Engineer: The target is an SH3 domain-containing protein from Streptomyces.

Target sequence: MVTFGIVSAMGAAATTAGAAAADRAGVWAVEGHSFTIRAAASTSSAKLTTIGDSRAKVACTHTPCVRNDNGGSYTCWHGGPSDNDWLKVVWGNRSGWVAAACVEGGRI

Starting nanobody: QVQLQESGGGLVQAGGSLRLSCATSTHNLSKYNMAWFRQAPGKEREFVAVLRGYSGSTDYANSVKNRFTISRDNAKNTVYLQMNSLKPEDTAVYYCAATRNYYADPRASDYDNWGQGTQVTVSS

Predicted starting complex, target first:
């Protein structure tokens, strides 16, 4: 079972822990677009969820984010960026992957 | 991994302008968050500006907002810092820095590639 209203709930709960609590890396949607968390660093892998709200923050598994620089190729949206690098993020009690060029990133 | 070389520093009167350049050895600037830091004598290195590789978004230290602009030219693999309305407190060695890490709010410890620095001196 995955409790992943957590992307929104973790954002709310984790970010209220205080200013000094987190040098935690995370990602969020580019305004006007969405991104997909996948089971592996490939567009042929299973979709775990799709996030279109730029206010929903998703933590990386590590700070800085673990990267796969040689994953599956992707194009973010029509006319958008293309690349093959991916970031490892938290999804429930496990991890997932997001296409690096399709997200904003920073401290969350 | 990426080599960085700053240029464009020098002596300038208060109120003047300078443009710093950071030549990079990469052919793909979009994969890097590029930043400028500065260090005045006796002080710790401080953040000035960042340009995020994929998104192109920027952020600035409050002390330089609306006076400094970070930009890049992907064809020349070069990052710039346009410094306008310079003040004596902007006097420092300016460093170009690069990282592939996914931090949008850069601290010097988040960067693993650095140039040698270029001196900017602003006289009254």
């Amino acid at each position: 079972m995955v409790t992943f209203g957590i992307v929104s709930a973790m954002g709310a709960a984790a970010t209220t822990a205080g200013a000094a609590a987190a040098d935690r890396a995370g990602v969020w949607a580019v305004e006007g677009h969405s991104f997909t968390i996948r089971a592996a660093a490939s567009t042929s892998s299973a979709k775990l969820t799709t996030i279109g709200d730029s206010r929903a923050k998703v933590a990386c598994t590590h700070t800085p984010c673990v990267r796969n620089d040689n994953g599956g190729s992707y194009t973010c949206w029509h006319g958008g960026p293309s690349d093959n690098d991916w970031l490892k993020v938290v999804w429930g009690n496990r991890s997932g992957w997001v296409a690096a060029a399709c997200v904003e990133g920073g401290r969350i | 991994q990426v080599q960085l070389q700053e240029s464009g520093g020098g002596l300038v009167q208060a109120g003047g302008s300078l443009r710093l350049s950071c030549a990079t050895s990469t052919h793909n600037l979009s994969k890097y968050n590029m930043a400028w830091f500065r260090q005045a004598p006796g002080k710790e290195r401080e953040f000035v500006a960042v340009l995020r590789g994929y998104s192109g978004s920027t952020d600035y230290a409050n002390s330089v907002k609306n006076r400094f602009t970070i930009s890049r030219d992907n064809a020349k693999n070069t990052v710039y810092l346009q410094m306008n309305s310079l003040k004596p407190e902007d006097t420092a060695v300016y460093y170009c820095a690069a990282t592939r890490n996914y931090y949008a709010d850069p601290r010097a410890s988040d960067y693993d590639n650095w140039g040698q620095g270029t001196q900017v001196t602003v006289s009254s």

Analyst: All structures and binding changes here are computed predictions, not laboratory measurements.

Engineer: Numbering sequentially along each chain, what happens with Tyr102 to Leu and Tyr103 to Asn in the binder's CDR3?

Analyst: The pair is predicted to be neutral. Leu102 largely loses tyrosine's packing against target Leu87 and Val103 through Gly105, while Asn103 finds new partners in target Ala25, Cys65 and Gly105, perhaps compensating. The starting design remains the template.

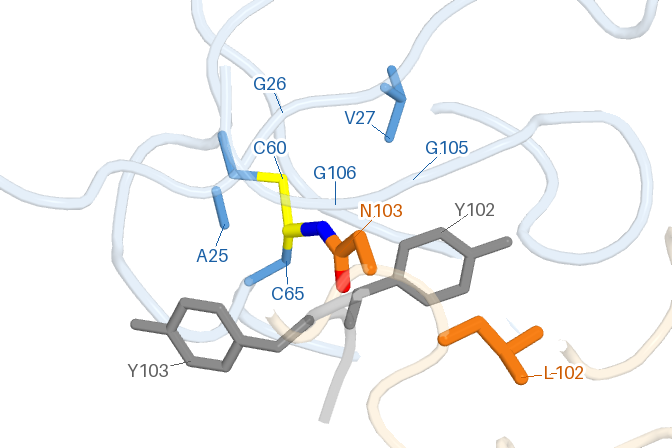
Tyr102 to Leu and Tyr103 to Asn near target Cys65 and Gly105, with old side chains gray, new ones orange and target residues blue. In every panel, a dashed line is a polar contact in that particular model; only those that persist from model to model count as bonds in the text.

Engineer: And Arg100 to Tyr, Asp105 to Tyr and Arg107 to Glu, all in CDR3?

Analyst: Predicted binding is about the same. Salt bridges to target Asp69 and Asp23 disappear, and Tyr105 makes no lasting contact. Tyr100 may compensate by hydrogen-bonding to target Asp69 and removing a positive charge beside target Arg67.

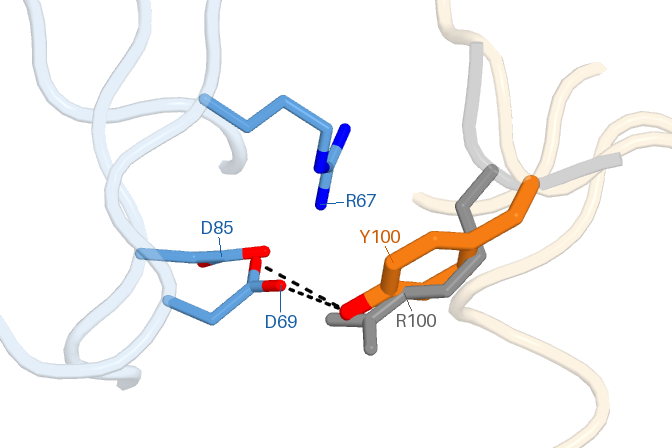
Arg100 to Tyr near target Arg67 and Asp69.

Engineer: What about Arg100 to Lys, Ala104 to Val and Asp105 to Gly?

Analyst: These swaps are predicted to be neutral. Lysine preserves the salt bridge to target Asp69, while Val104 and Gly105 only graze the target.

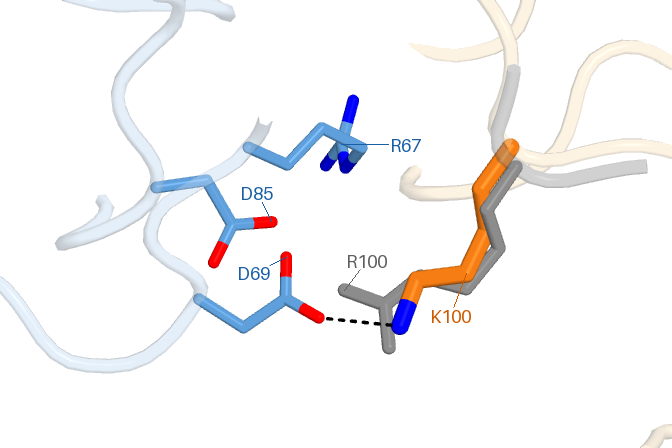
Arg100 to Lys near target Arg67 and Asp69.

Engineer: Tyr54 to Lys in CDR2, with Arg100 to Gln?

Analyst: Predicted binding is weaker. Tyr54 hydrogen-bonds to target Asp83 and Asp85 and rests against target Ala100 and Ala101. Losing that may hurt, but this candidate cannot be placed reliably, so its contacts are unknown.

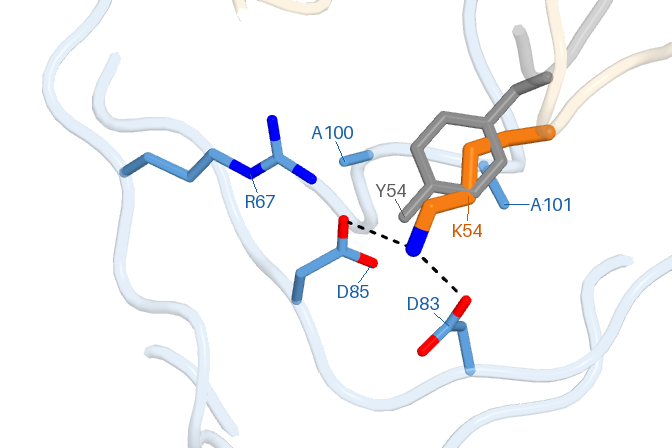
Tyr54 to Lys near target Asp83 and Asp85.

Engineer: Ser55 to Thr in CDR2, with Asn101 to Asp and Pro106 to Ser in CDR3?

Analyst: Expected binding is essentially unchanged. Thr55 keeps a hydroxyl and the hydrogen bond to target Glu104, Asp101 still meets target Pro64, and position 106 stays uninvolved.

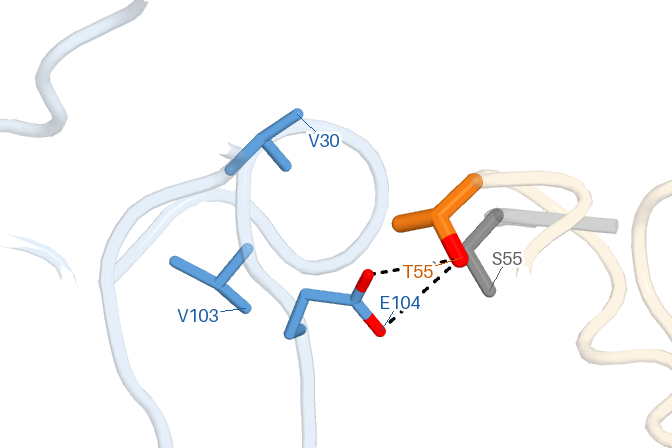
Ser55 to Thr near target Glu104.

Engineer: Lys31 to Leu in CDR1, with Ser55 to Asn and Tyr103 to Trp?

Analyst: This candidate is expected to be a weaker binder. Leucine cannot reproduce lysine's salt bridge to target Asp83, though with an uncertain pose no single swap can be blamed.

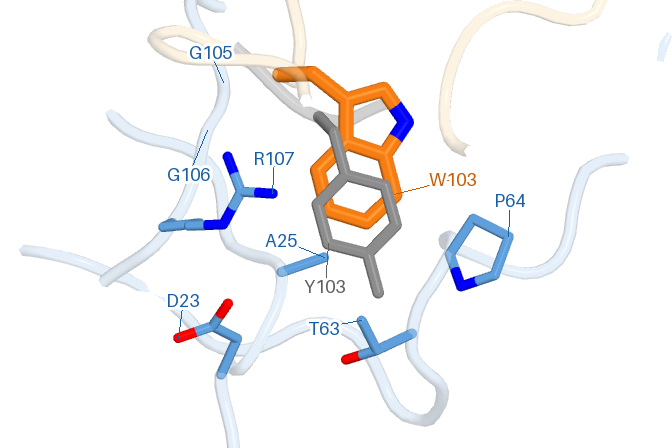
Tyr103 to Trp near target Thr63, Pro64 and Arg107.

Engineer: Tyr54 to Glu, Tyr102 to Ile and, late in CDR3, Asp110 to Gly?

Analyst: Predicted binding is far weaker. No dependable pose emerges. Plausibly, Glu54 repels the target's aspartates, and glycine cannot replace Asp110's salt bridge to target Arg107.

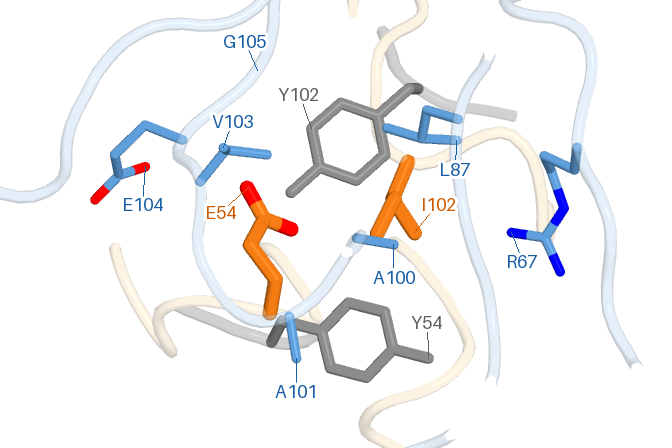
Tyr102 to Ile and Tyr54 to Glu, overlaid on the template's pose, near target Leu87 and Ala100.

Engineer: Tyr54 to Ser, Arg100 to Tyr and Tyr102 to Arg?

Analyst: The combination is predicted to be deleterious. Its geometry is unclear, but it removes both rings covering the nonpolar patch around target Leu87 and Ala101, a possible cause.

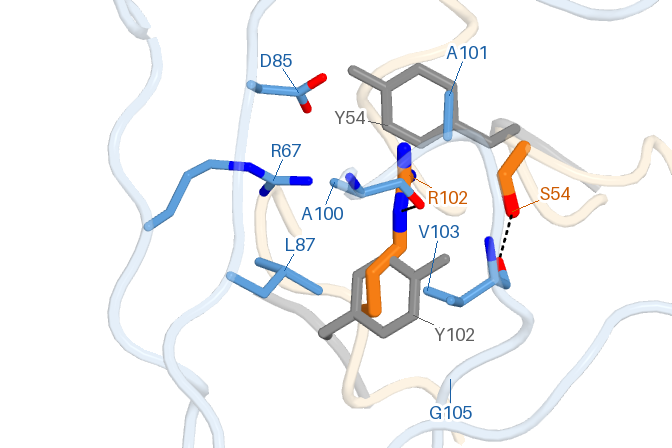
Tyr102 to Arg and Tyr54 to Ser near target Leu87 and Ala101.

Engineer: Tyr54 to Gln and Ser57 to His in CDR2, plus Tyr103 to Arg?

Analyst: A weaker binder is expected. Arg103 might be repelled by target Arg107, which Tyr103 lies against, although the placement is too uncertain to tell.

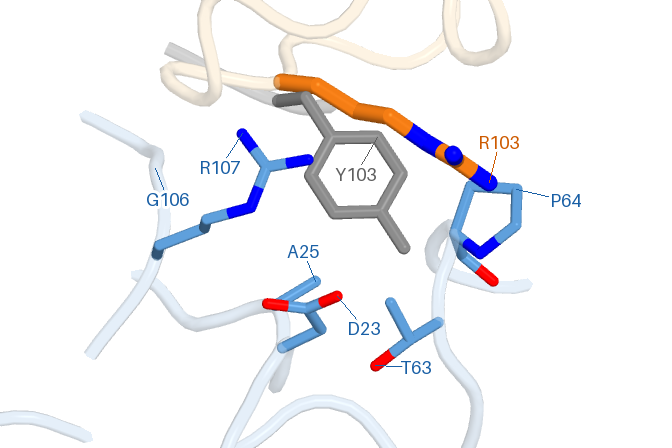
Tyr103 to Arg, overlaid on the template's pose, near target Asp23 and Arg107.

Engineer: Tyr54 to Glu, Asn101 to Gln and Asp110 to Asn?

Analyst: These are predicted to be deleterious. The pose is unresolved, but again an acid replaces a tyrosine facing target aspartates, and the charge paired with target Arg107 disappears.

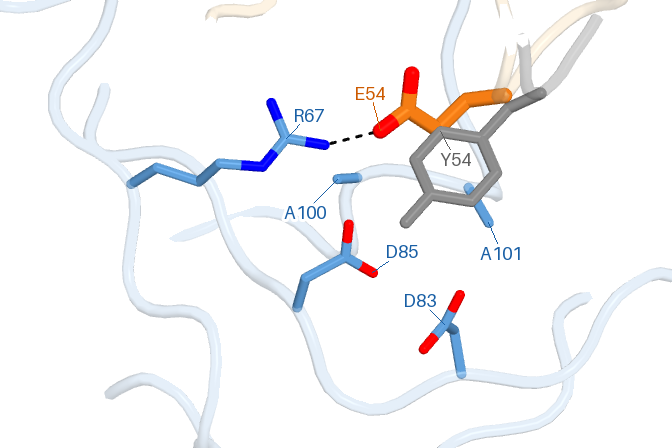
Tyr54 to Glu near target Asp83 and Asp85.

Engineer: Tyr54 to Arg, Ser55 to Ala and Pro106 to Tyr?

Analyst: The set is predicted to be neutral. Arg54 forms salt bridges with target Asp83 and Asp85 and still contacts target Ala101, apparently standing in for tyrosine. Ala55 touches target Glu104 without the hydrogen bond.

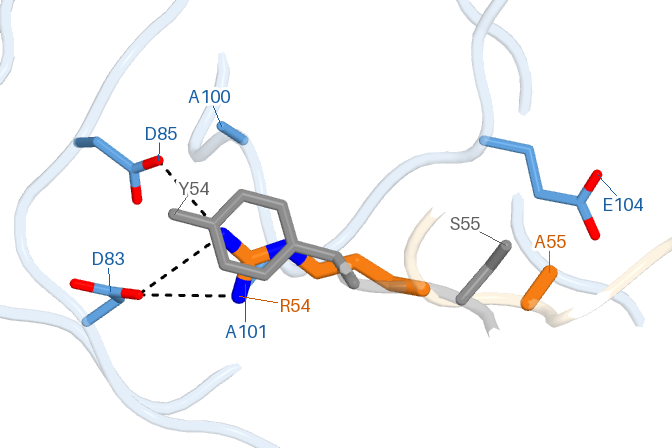
Tyr54 to Arg and Ser55 to Ala near target Asp83, Asp85 and Glu104.

Engineer: Ser57 to Arg, Tyr103 to Gly and Asp105 to Glu?

Analyst: Predicted binding is stronger, and this becomes the template. Where serine only brushes target Glu104, the longer Arg57 forms a salt bridge and also hydrogen-bonds to target Gly105's backbone. Gly103 trades ring packing for a backbone hydrogen bond with target Arg107, while Glu105 makes only light contact. No swap is isolated as the cause.

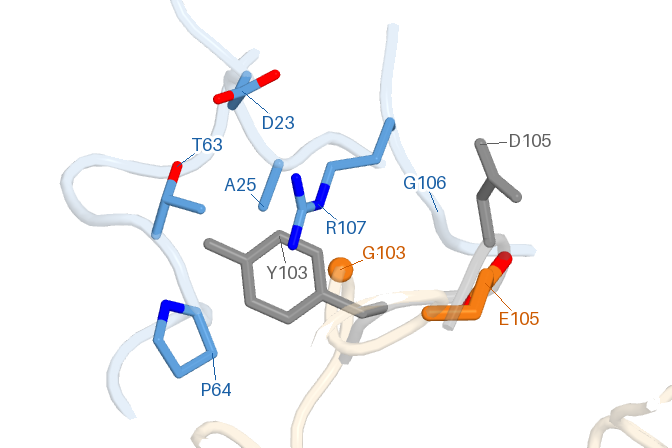
Tyr103 to Gly and Asp105 to Glu near target Gly106 and Arg107.

Engineer: Tyr54 to Met, Arg100 to Tyr and Asn101 to Val?

Analyst: This is expected to be a far weaker binder. It has no trustworthy pose, but probably forfeits Tyr54's hydrogen bond to target Asp83 along with Arg100's salt bridges to target Asp69 and Asp85.

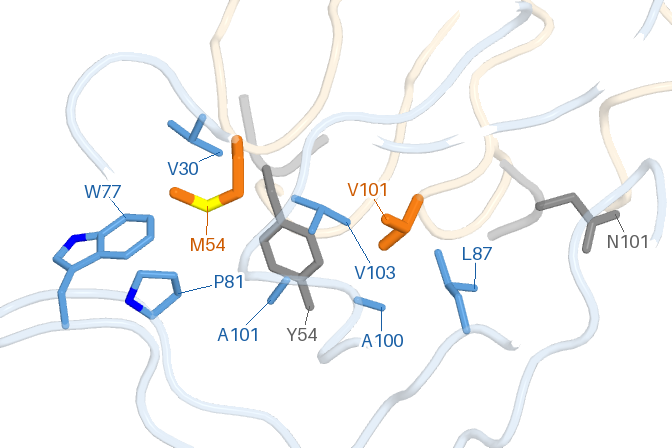
Tyr54 to Met and Asn101 to Val near target Leu87 and Ala101.

Engineer: Arg52 to Tyr in CDR2, with Arg100 to Gln and Gly103 to Leu?

Analyst: Predicted binding weakens. Arg52's salt bridge to target Glu104 goes, as do Arg100's. Leu103 adds packing around target Ala25 and Thr63, seemingly too little to compensate.

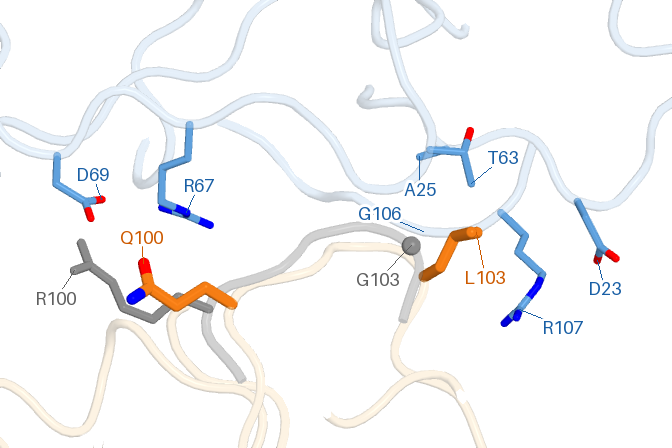
Gly103 to Leu and Arg100 to Gln near target Ala25, Thr63 and Arg67.

Engineer: Arg52 to Ser, Tyr54 to Phe and Asn101 to Tyr?

Analyst: Together they are predicted to be deleterious. The binder shifts: Ser52 loses target Glu104, Phe54 lacks the hydroxyl for target Asp83, and Tyr101 leaves target Pro64.

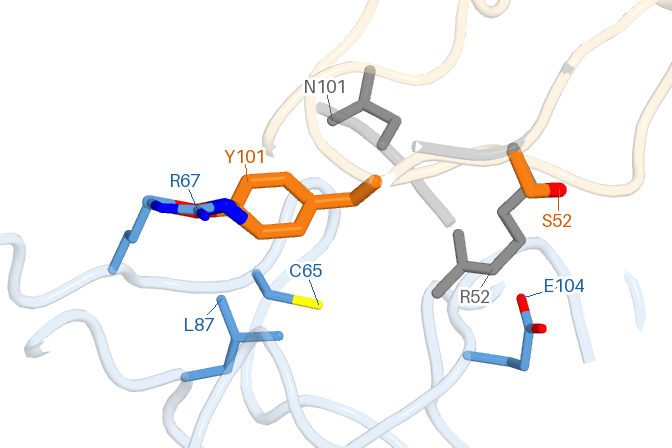
Asn101 to Tyr and Arg52 to Ser near target Arg67 and Glu104, with the template overlaid on the new pose.

Engineer: Arg52 to Tyr, Asn101 to Asp and Pro106 to Thr?

Analyst: These are predicted to be beneficial, and all enter the template. Asp101 keeps target Pro64 and gains a salt bridge to target Arg67, perhaps outweighing the one lost with Arg52. Thr106 has no stable partner. Asp101 lacks that bridge in the earlier neutral candidate, so context seems to matter.

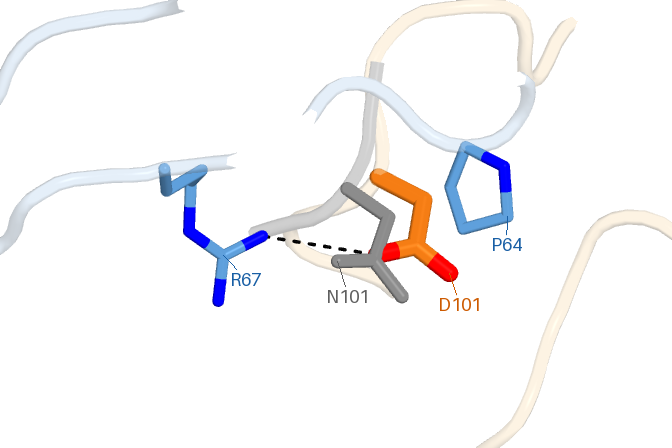
Asn101 to Asp near target Pro64 and Arg67.

Engineer: Asp101 to Asn, with the binder's Arg107 to Asp?

Analyst: Predicted binding is much weaker. Salt bridges to target Arg67 and Asp23 both vanish. The earlier candidate with Glu107 is neutral, which suggests that losing Asp101, or both bridges together, matters.

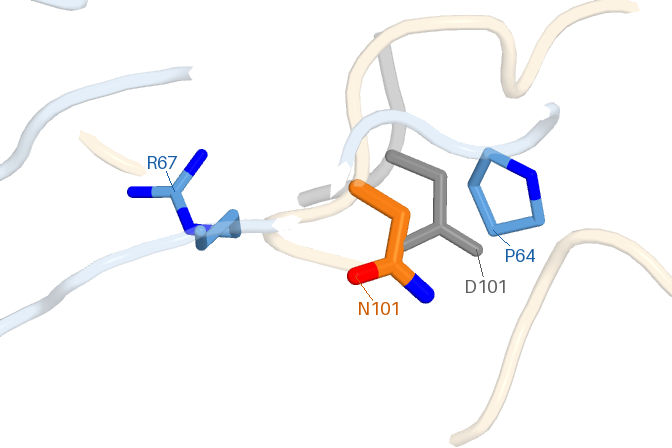
Asp101 to Asn near target Pro64 and Arg67.

Engineer: Gly53 to Ala in CDR2 and Ala108 to Pro in CDR3?

Analyst: This is expected to be a far stronger binder and becomes the template. Neither position steadily touches the target, before or after. Elsewhere, Arg57 and Tyr102 gain hydrogen bonds to the backbones of target Gly105 and Cys65, while Lys31 loses target Asp85 and Tyr102 loses target Glu104. The swaps may stiffen their loops, but contacts alone do not explain so large a gain.

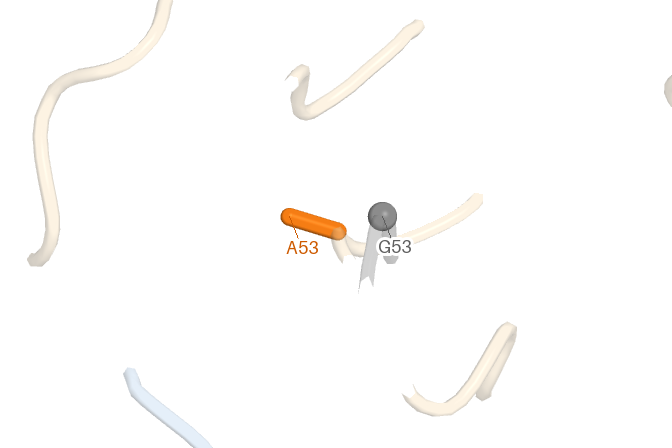
Gly53 to Ala, with no target residue close enough to draw.

Engineer: Asn28 to Thr and Ser30 to Arg in CDR1, with Ala104 to Pro?

Analyst: Predicted binding is weaker. Arg30 gains a salt bridge to target Asp83, but Tyr102 loses its hold on target Ala100, and Glu105 its packing against target Gly106. Pro104 may distort CDR3.

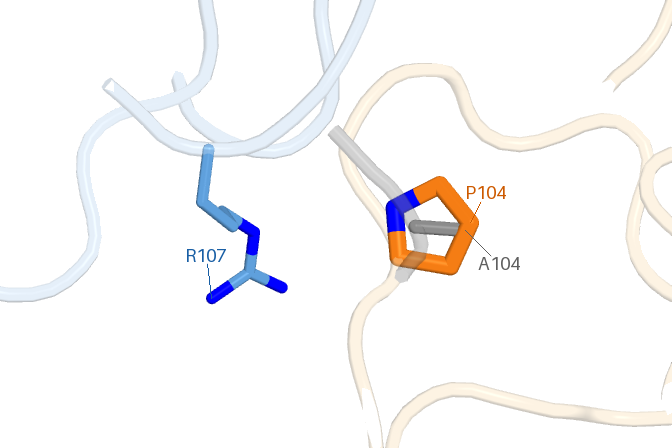
Ala104 to Pro near target Arg107.

Engineer: Which candidate is best overall?

Analyst: The one carrying Arg52 to Tyr, Gly53 to Ala, Ser57 to Arg, Asn101 to Asp, Tyr103 to Gly, Asp105 to Glu, Pro106 to Thr and Ala108 to Pro. Its interface is confidently modelled, and predicted binding is far stronger than at the start.

Final sequence: QVQLQESGGGLVQAGGSLRLSCATSTHNLSKYNMAWFRQAPGKEREFVAVLYAYSGRTDYANSVKNRFTISRDNAKNTVYLQMNSLKPEDTAVYYCAATRDYGAETRPSDYDNWGQGTQVTVSS

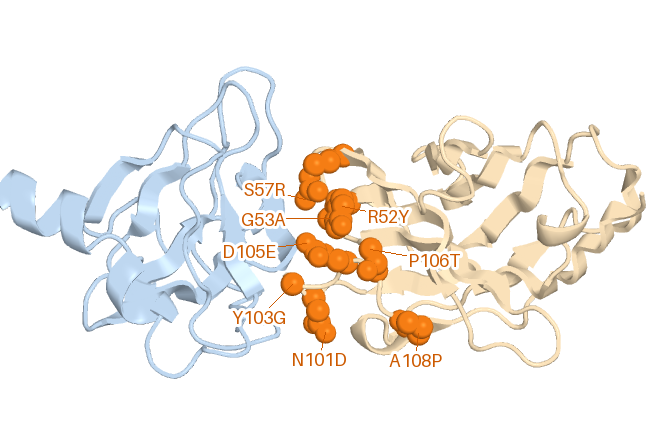
The final complex, with the target pale blue, the binder pale orange and changed side chains as orange spheres.

Engineer: What does this target want from a binder?

Analyst: The predictions favor complementary charges around two tyrosines. Positive binder residues meet the target's acids: Lys31 with Asp83, Arg57 with Glu104, Arg100 with Asp69 and Asp85, and Arg107 with Asp23. The binder's Asp101 and Asp110 pair with target Arg67 and Arg107.

Binder position 54 favors a side chain that both packs and donates hydrogen bonds, with Tyr retained and Arg tolerated. Tyr102 covers target Leu87 and bonds to the target's backbone, although one Leu102 candidate is neutral. Ala53 and Pro108 are favored as a pair, possibly for loop shape.

The predictions argue against Glu54, removing the acid at 101 or 110, Pro104, and Trp, Arg or Leu at 103, where the best design has Gly. Each comes with other swaps, so these warnings are inferences.